# Reading a nanobody interface on DNA polymerase III subunit delta

The surface this nanobody covers is mostly helical, with leucines, isoleucines and alanines in the middle and charged side chains around the rim. It belongs to DNA polymerase III subunit delta from Rhodobacterales, and the sequence used may be just one domain of that protein. All structures here are models, and the effects on binding are predicted from them, not measured.

Target: MLDILTYIAGIDRPKLLVKAARIGADTYHRDRHLPRLLRSAGAPKSALSLLKLAEIEADLNTQRVAKDATYSVTRHVAVLSAIVGEARLMQAAARE

Starting nanobody: EVQLVESGGGLVQAGGSLRLSCVASGIDVSKSILAWYRQPPGNERDWVATIFGGLIYYADSVKGRFTVSRDNAKNTLYLQMNSLEPEDTATYYCWDPRKKIWGQGTLVTVSS

Structure prediction before any mutation:
Amino acid sequence: MLDILTYIAGIDRPKLLVKAARIGADTYHRDRHLPRLLRSAGAPKSALSLLKLAEIEADLNTQRVAKDATYSVTRHVAVLSAIVGEARLMQAAARE
Amino acid sequence: EVQLVESGGGLVQAGGSLRLSCVASGIDVSKSILAWYRQPPGNERDWVATIFGGLIYYADSVKGRFTVSRDNAKNTLYLQMNSLEPEDTATYYCWDPRKKIWGQGTLVTVSS
């Protein structure tokens, strides 16, 4: 496992949330999931997608800590799973 | 408290080179997603490059000319810019999307 796990460990999230996200990454499909997560018509390049997903994840974590009524654990897991999935795709592409 | 400070901007002739620095405090550059953006005069900020761990990716317009690196001991992100063109003229920023923090920016002017 590569730098993705270091990032996940470093964002200081509940262990169950991180575990669910790591499992969810195994079934992540960018063409299916990413447009809905980013509210975009297409799937941007992975490097730009990671920046957008990281920003959304930070917002979700703020909602979780504040116990905001709109917080969705399902969406938080989906966003974290997409971060892992996109980073894996970038890494695989670099290895070519 | 998180802070990003860019430096190294200046005036350079087309074809020249310049190295920008982004010194971070309050975050660990080695464990962060960080990006370089630039804002040409009168335009929106454009994505330049992303670094995530050991993965580095570039916008098509700078690929092959710009190189991102970091020095973990100095907690600093670098942008080496080679073969500069007048269209590279912009204020350059580093960005932490997780902390939602921009640096103050450093101006790069490329004259023809």
């Amino acid at each position: 496992m590569l730098d993705i796990l270091t990032y996940i460990a470093g964002i200081d999230r509940p262990k169950l949330l991180v575990k669910a996200a790591r499992i969810g990454a195994d079934t992540y499909h960018r063409d299916r999931h990413l447009p809905r997560l980013l509210r975009s018509a297409g799937a941007p390049k992975s490097a730009l997608s990671l920046l957008k997903l990281a920003e959304i994840e930070a917002d979700l974590n703020t909602q979780r800590v504040a116990k905001d009524a709109t917080y969705s654990v399902t969406r938080h897991v989906a966003v974290l799973s997409a971060i892992v999935g996109e980073a894996r795709l970038m890494q695989a592409a670099a290895r070519e | 408290e998180v802070q990003l400070v860019e430096s190294g901007g200046g005036l350079v002739q087309a074809g020249g080179s310049l190295r920008l620095s982004c010194v971070a405090s309050g975050i660990d550059v080695s464990k962060s997603i960080l990006a370089w953006y630039r804002q040409p005069p009168g335009n929106e900020r454009d994505w330049v490059a992303t670094i995530f761990g050991g993965l580095i990716y570039y916008a098509d317009s700078v690929k092959g000319r710009f190189t991102v690196s970091r020095d973990n001991a100095k907690n600093t992100l670098y942008l080496q810019m080679n073969s500069l063109e007048p269209e590279d003229t912009a204020t350059y920023y580093c960005w932490d999307p997780r902390k939602k923090i921009w640096g103050q920016g450093t101006l790069v002017t490329v004259s023809s």

Numbering runs sequentially along each chain and follows no antibody scheme. At the start, the binder's Ala35, Tyr37 and Trp47 rest on the target's central helix, at Ala47, Leu48 and Leu51. CDR2 reaches target residues near both ends of the chain, including Tyr7 and Met90, while CDR3 lies over target Ile11, Ala54 and Glu55. Salt bridges join binder Asp60 to target Lys45 and binder Lys100 to target Asp59.

Each mutant carries replacements in the binder and is compared with the reference, meaning the best design so far.

## The CDR2 flank and CDR3

Ile56→Thr leaves predicted binding about unchanged. Neither side chain at this CDR2 position keeps steady contact with the target, which probably explains why a smaller, more polar residue is tolerated. Nearby, binder Phe52 picks up target Leu2, while binder Thr50 loses its hydrogen bond to the backbone of target Ala47. The starting design remains the reference.

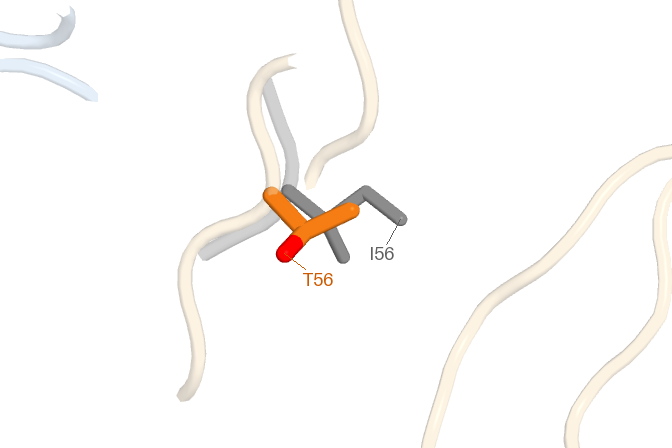
Ile56→Thr, with the old side chain in gray and the new one in orange; target residues are blue in these close-ups, but none is near enough to appear here. Here and below, any dashes link polar atoms that lie close in one sampled model; the text counts only contacts that most of the models share.

With Pro97→Met, predicted affinity is far lower. The CDR3 proline sits against target Leu51, Ala54 and Glu55, whereas the mutant cannot be placed on the target with confidence, so its contacts cannot be read. Proline is compact and restricts the backbone, and a long, flexible methionine may upset both the fit and the loop's shape.

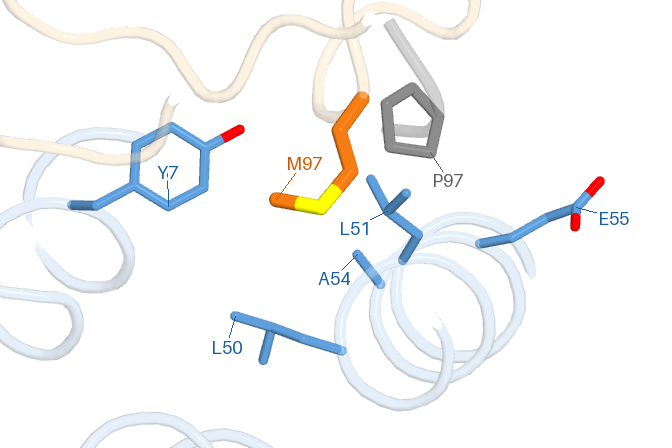
Pro97→Met, shown with target Tyr7, Leu50, Leu51, Ala54 and Glu55.

Arg98→His is predicted to strengthen binding. The CDR3 arginine lies against target Ile11, but it also brings a positive charge close to target Arg13. Histidine keeps the Ile11 contact and is mostly uncharged at neutral pH, so relief of repulsion is the likely benefit. New packing appears too: binder Phe52 with target Leu2, binder Trp95 with target Glu55, and binder Lys100 with target Asp59. This mutant becomes the reference.

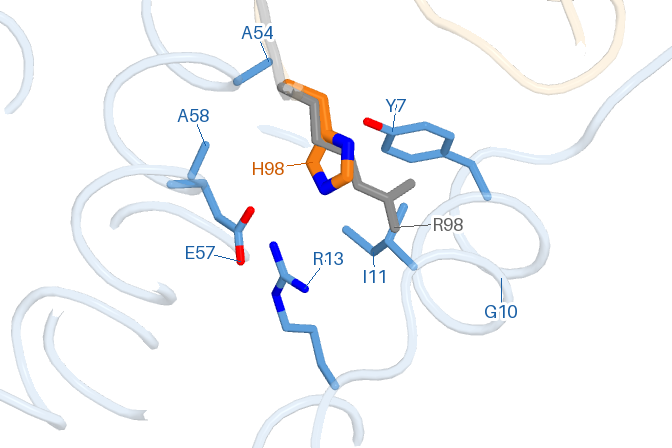
Arg98→His, with nearby target residues including Tyr7, Ile11, Arg13 and Ala54.

## Around the central helix and the target's N-terminus

Thr50→Ile is computed to be unfavorable. In the reference, this CDR2 threonine touches target Ala47 and Leu51 and hydrogen-bonds to the Ala47 backbone. Isoleucine extends the packing to target Leu50 but has no hydroxyl for that bond. CDR3 also loosens, with binder Pro97 and Lys100 losing their packing on target Glu55, and Lys100 its packing on target Asp59. The extra hydrophobic bulk apparently does not pay for these losses, and Thr50 stays.

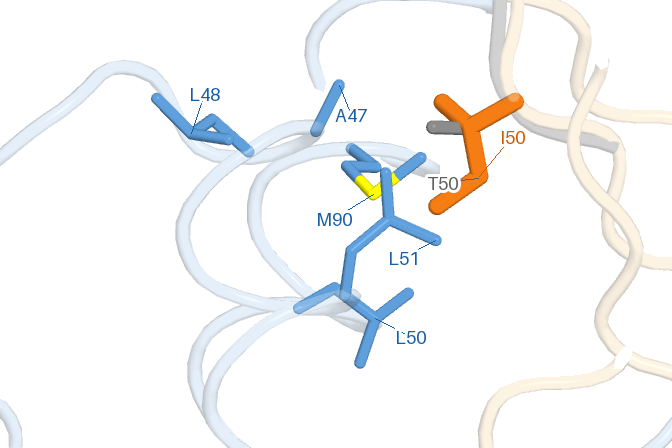
Thr50→Ile beside target Ala47, Leu48, Leu50, Leu51 and Met90.

Predicted binding is reduced by Tyr57→Trp. The CDR2 tyrosine rests on target Ala47, and tryptophan keeps that contact while also reaching target Met90. The contacts alone do not explain the loss, though the larger ring may be awkward to accommodate between the two helices.

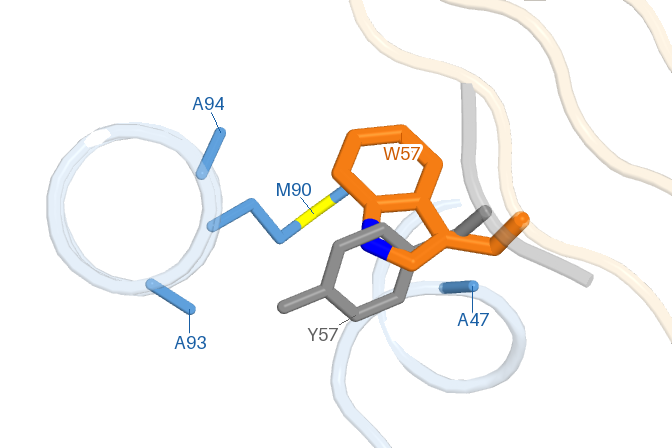
Tyr57→Trp near target Ala47, Met90, Ala93 and Ala94.

Leu34→Phe gives a predicted loss. Both side chains at this CDR1 position only graze target Leu51, so the interface offers no direct explanation. This position usually points into a nanobody's core, where a bigger residue could disturb the neighbors that do face the target.

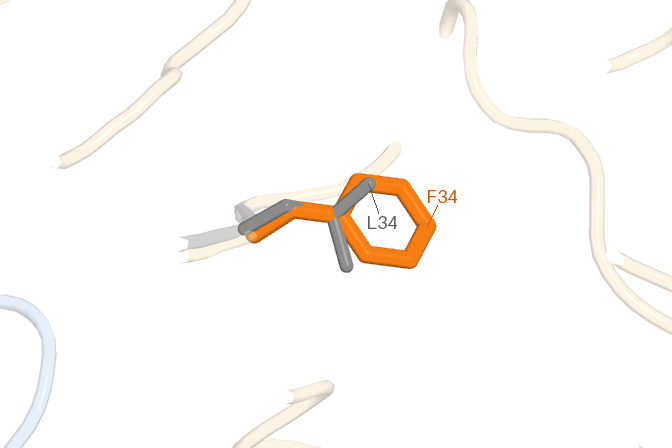
Leu34→Phe, with no target residue close enough to be drawn.

For Phe52→Leu, predicted affinity is lower. The CDR2 phenylalanine lies against target Leu2, Ile4 and Tyr7, a hydrophobic patch at the N-terminus. Leucine makes only glancing contact with target Leu2, Leu50 and Ala87. It is hydrophobic too, but its shape seems to seat poorly here. The reference still carries only Arg98→His.

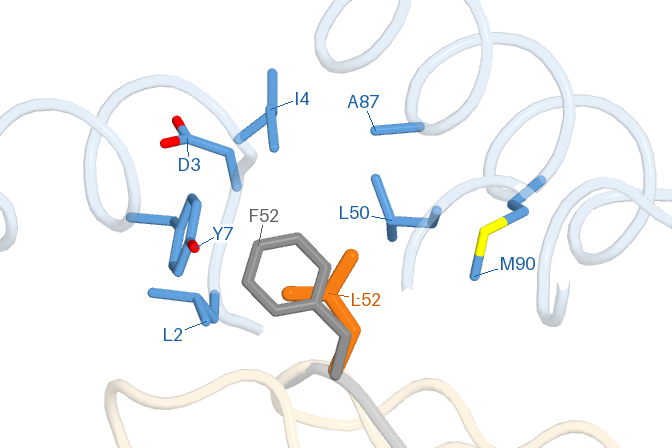
Phe52→Leu among target residues including Leu2, Ile4, Tyr7, Leu50 and Ala87.

## CDR2 and the loops beside it

Tyr58→Phe + Pro97→Leu produces a large predicted loss. In the reference, Tyr58 of CDR2 just brushes target Lys45, while Pro97 sits on target Leu51, Ala54 and Glu55. The model finds no reliable placement for the double mutant. The earlier methionine result makes position 97 the natural suspect, but this pair does not separate the two effects.

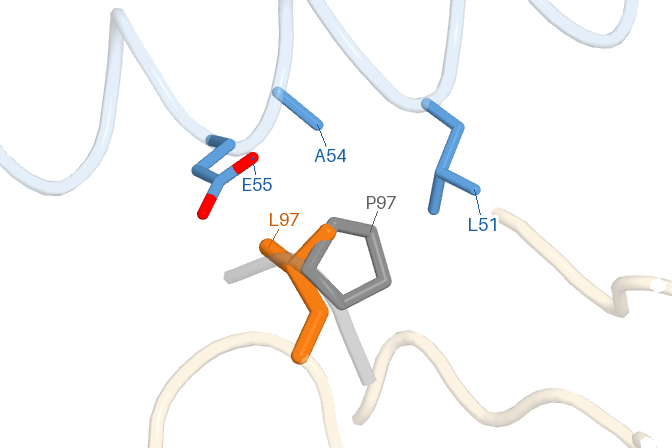
The Pro97→Leu replacement, with target Leu51, Ala54 and Glu55.

Gly54→Asp + Tyr57→Gly is computed to be favorable. Within CDR2, Asp54 packs against target Met1, which the glycine hardly reached, and Gly57 gives up the ring's contact with target Ala47, keeping only a light touch there and on target Met90. Binder Leu55 now meets target Ala87, and binder Tyr58 gains a backbone hydrogen bond with target Lys45, although binder Lys100 loses its packing on target Asp59.

Removing the ring may let CDR2 settle closer, which would fit the tryptophan result, but neither replacement can be credited separately. Both join His98 in the new reference.

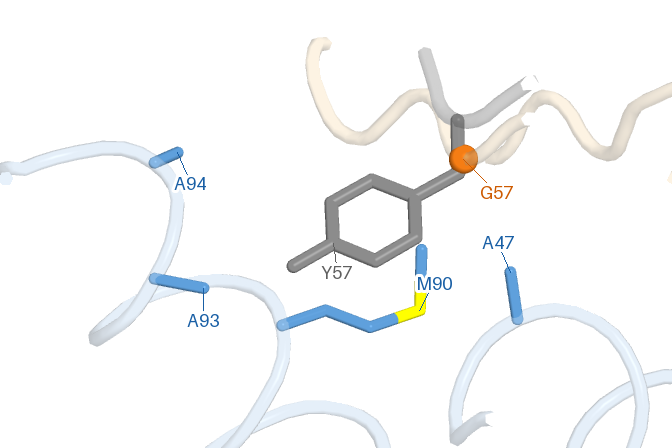
The Tyr57→Gly replacement, with target Ala47, Met90, Ala93 and Ala94.

Ile33→Met makes no clear difference to predicted binding. The CDR1 isoleucine contacts target Tyr7 and Leu50, while methionine keeps Leu50 and trades Tyr7 for target Leu51 and Ala54. This looks like an even exchange of hydrophobic contacts, and Ile33 is retained.

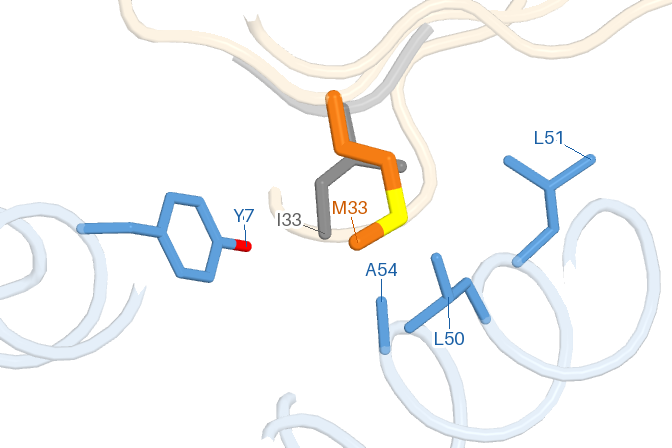
Ile33→Met beside target Tyr7, Leu50, Leu51 and Ala54.

Pro97→Ile is predicted to weaken binding sharply. Isoleucine touches the same target residues as proline, Leu51, Ala54 and Glu55, and binder Trp95 even gains a hydrogen bond to Glu55. However, packing is lost across the interface: binder Trp47 with target Lys45, binder Phe52 with target Leu2, and binder Lys100 with target Glu55. The spread of these losses suggests that a poor fit at position 97 shifts how the whole nanobody sits.

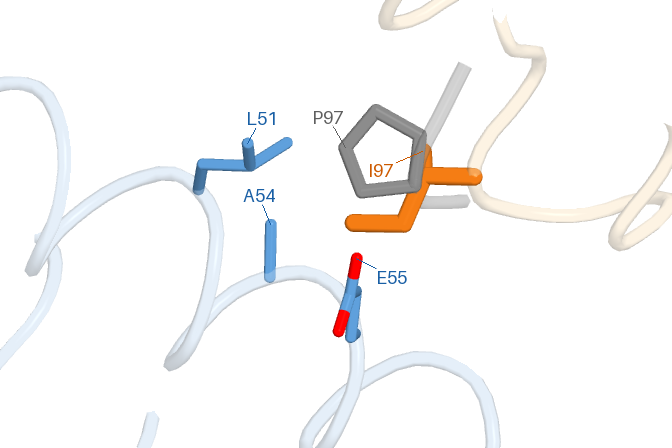
Pro97→Ile against target Leu51, Ala54 and Glu55.

With Phe52→Pro + Leu55→Gly, predicted binding is reduced. Phe52 covers target Leu2, Ile4, Tyr7 and Leu50, whereas proline leaves that patch and touches target Met90. Leu55 lies on target Ala87, Met90 and Gln91, and glycine holds no lasting contact in this mutant. Lost packing or a reshaped CDR2 could be responsible, and this mutant alone cannot say which replacement matters more.

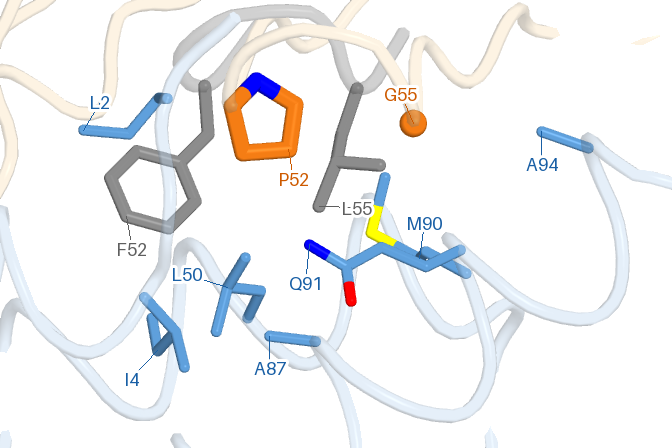
Phe52→Pro + Leu55→Gly, with target residues including Leu2, Ile4, Leu50, Ala87, Met90 and Gln91.

Phe52→Val is about neutral for predicted affinity. Of the ring's partners on the target, Leu2, Ile4, Tyr7 and Leu50, valine keeps only Ile4, and binder Leu55 loses target Ala87 as well. The contacts do not explain why valine is tolerated when leucine, in an earlier reference, is not. An aromatic ring is evidently not essential in these predictions, but with no gain from valine, Phe52 stays.

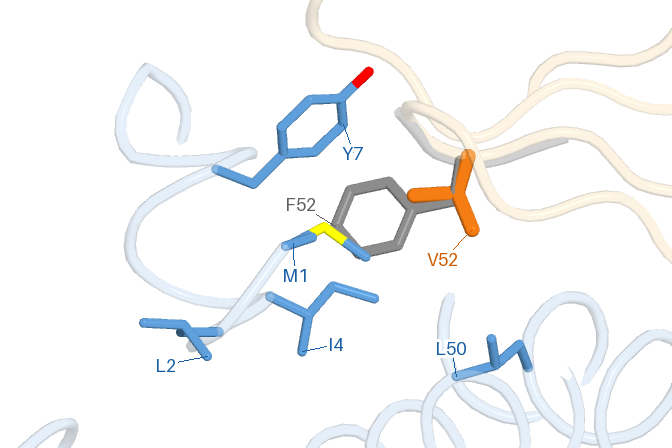
Phe52→Val near target Met1, Leu2, Ile4, Tyr7 and Leu50.

## CDR3 and the edge of CDR1

Pro97→Val is computed to be unfavorable. Valine preserves the contacts with target Leu51, Ala54 and Glu55, yet binder Lys100 stops packing on Glu55. The penalty is milder than with isoleucine or methionine, plausibly because valine is closer to proline in size. It still lacks the ring that constrains the backbone.

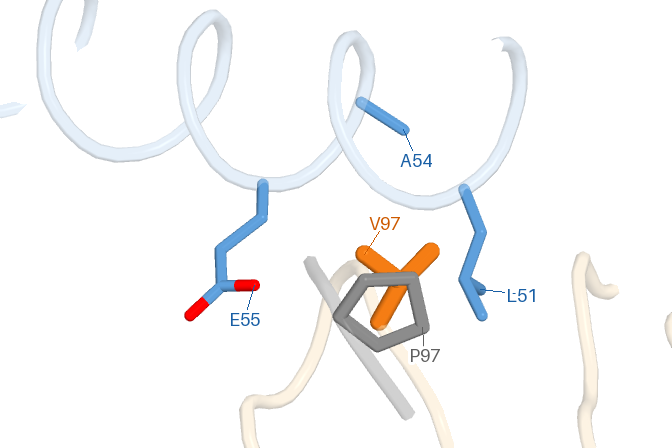
Pro97→Val against target Leu51, Ala54 and Glu55.

After Ser30→Gly, predicted binding is essentially unchanged. The CDR1 serine only skims target Leu2, and glycine has no consistent partner. There seems to be little to lose at this peripheral position, and the reference keeps its serine.

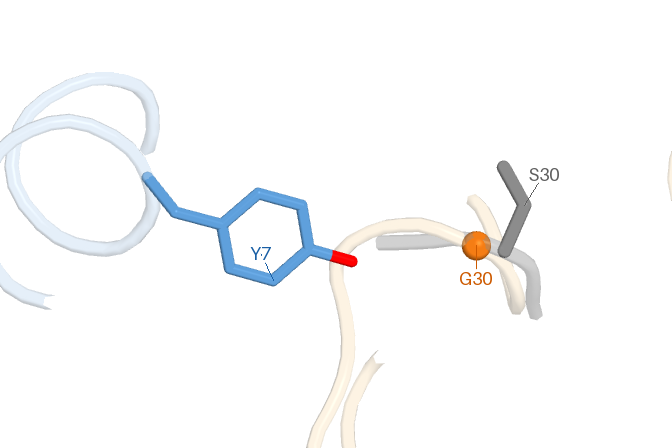
Ser30→Gly, shown with target Tyr7.

Predicted affinity is much lower with Pro97→Gln. Glutamine still touches target Leu51 and Ala54 but loses proline's contact with target Glu55. Binder Lys100 also stops packing on Glu55, and binder Tyr58 loses its backbone hydrogen bond with target Lys45. A polar amide is a poor match for leucine and alanine, but since hydrophobic replacements also give predicted losses, size and backbone geometry are the likelier common cause.

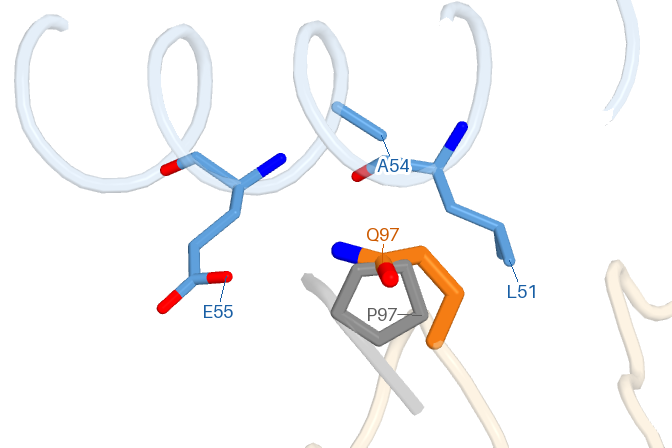
Pro97→Gln against target Leu51, Ala54 and Glu55.

## CDR2 at the C-terminal helix and the Lys45 loop

Leu55→Gly on its own gives a predicted gain. The leucine's packing on target Ala87, Met90 and Gln91 gives way to slight contact with target Met90, Gln91 and Ala94. In exchange, binder Thr50 reaches Met90 and binder Phe52 reaches Gln91. Losing the side chain may let the rest of CDR2 approach this helix, or glycine may simply suit the turn better.

Because the Phe52→Pro + Leu55→Gly mutant comes from the same reference, its predicted loss now points to the proline, at least alongside Gly55. The single replacement is carried into the new reference.

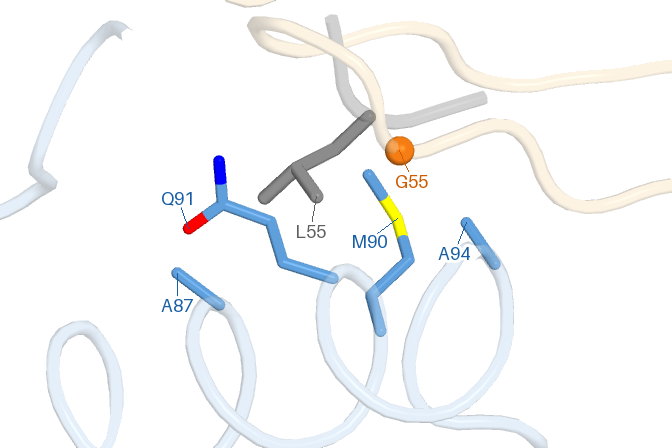
Leu55→Gly beside target Ala87, Met90, Gln91 and Ala94.

Tyr58→Asp has no appreciable effect on predicted binding. Both residues make the backbone hydrogen bond with target Lys45. That bond does not rely on the binder's side chain, which probably explains why such different residues are interchangeable. Tyr58 is kept.

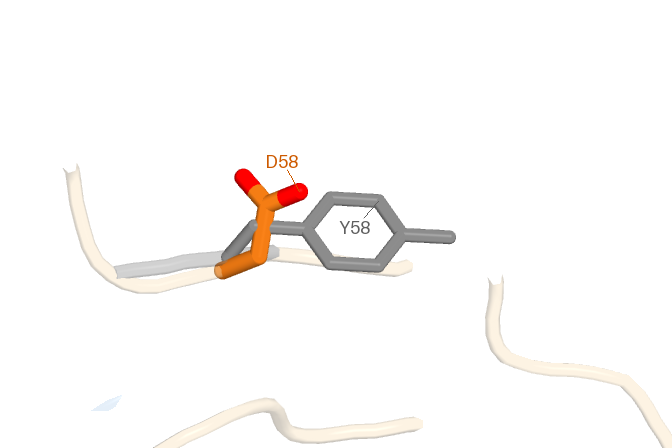
Tyr58→Asp, with no target residue near enough to be shown.

## The assembled interface

The best design overall carries Gly54→Asp + Leu55→Gly + Tyr57→Gly + Arg98→His. Its predicted binding is greatly improved over the start, and the interface is modelled with confidence.

Final nanobody: EVQLVESGGGLVQAGGSLRLSCVASGIDVSKSILAWYRQPPGNERDWVATIFGDGIGYADSVKGRFTVSRDNAKNTLYLQMNSLEPEDTATYYCWDPHKKIWGQGTLVTVSS

In this model, binder Asp54 forms a hydrogen bond with target Gln91 and a salt bridge with target Arg95, adding a polar attachment to the C-terminal helix. Both original salt bridges are present.

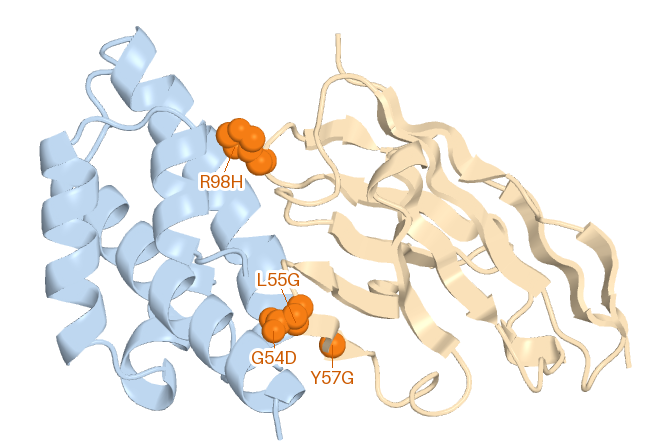
The whole final complex, with the target in pale blue, the binder in pale orange and the side chains that differ from the start as orange spheres.

## What this target wants from a binder

The predictions favor close hydrophobic coverage of the target's central helix, especially Leu51. Binder Ala35, Tyr37 and Trp47 supply much of it, though they are not varied here. Position 97 is the most sensitive site tested, with compact, rigid proline preferred to every alternative tried. At position 50, threonine's mix of packing and hydrogen bonding is favored over isoleucine.

Toward the target's N-terminus, the predictions accept isoleucine or methionine at binder position 33 and phenylalanine or valine at 52. They prefer a mostly neutral histidine at 98, which covers target Ile11 without placing a full positive charge beside target Arg13.

Along the C-terminal helix, they favor a slim CDR2, with glycine at 55 and the combination of Gly57 and Asp54. Around the rim, the modelled charges are complementary: binder aspartates face target Lys45 and Arg95, and a binder lysine faces target Asp59. Binder positions 30, 56 and 58 look tolerant, on limited evidence.

The changes the predictions disfavor are replacing Pro97, restoring arginine at 98, putting leucine or proline at 52, and adding bulk at 34, 50 or 57. Touching more of this target does not by itself raise predicted affinity, so judge each side chain by what happens to its neighbors' contacts as well as its own.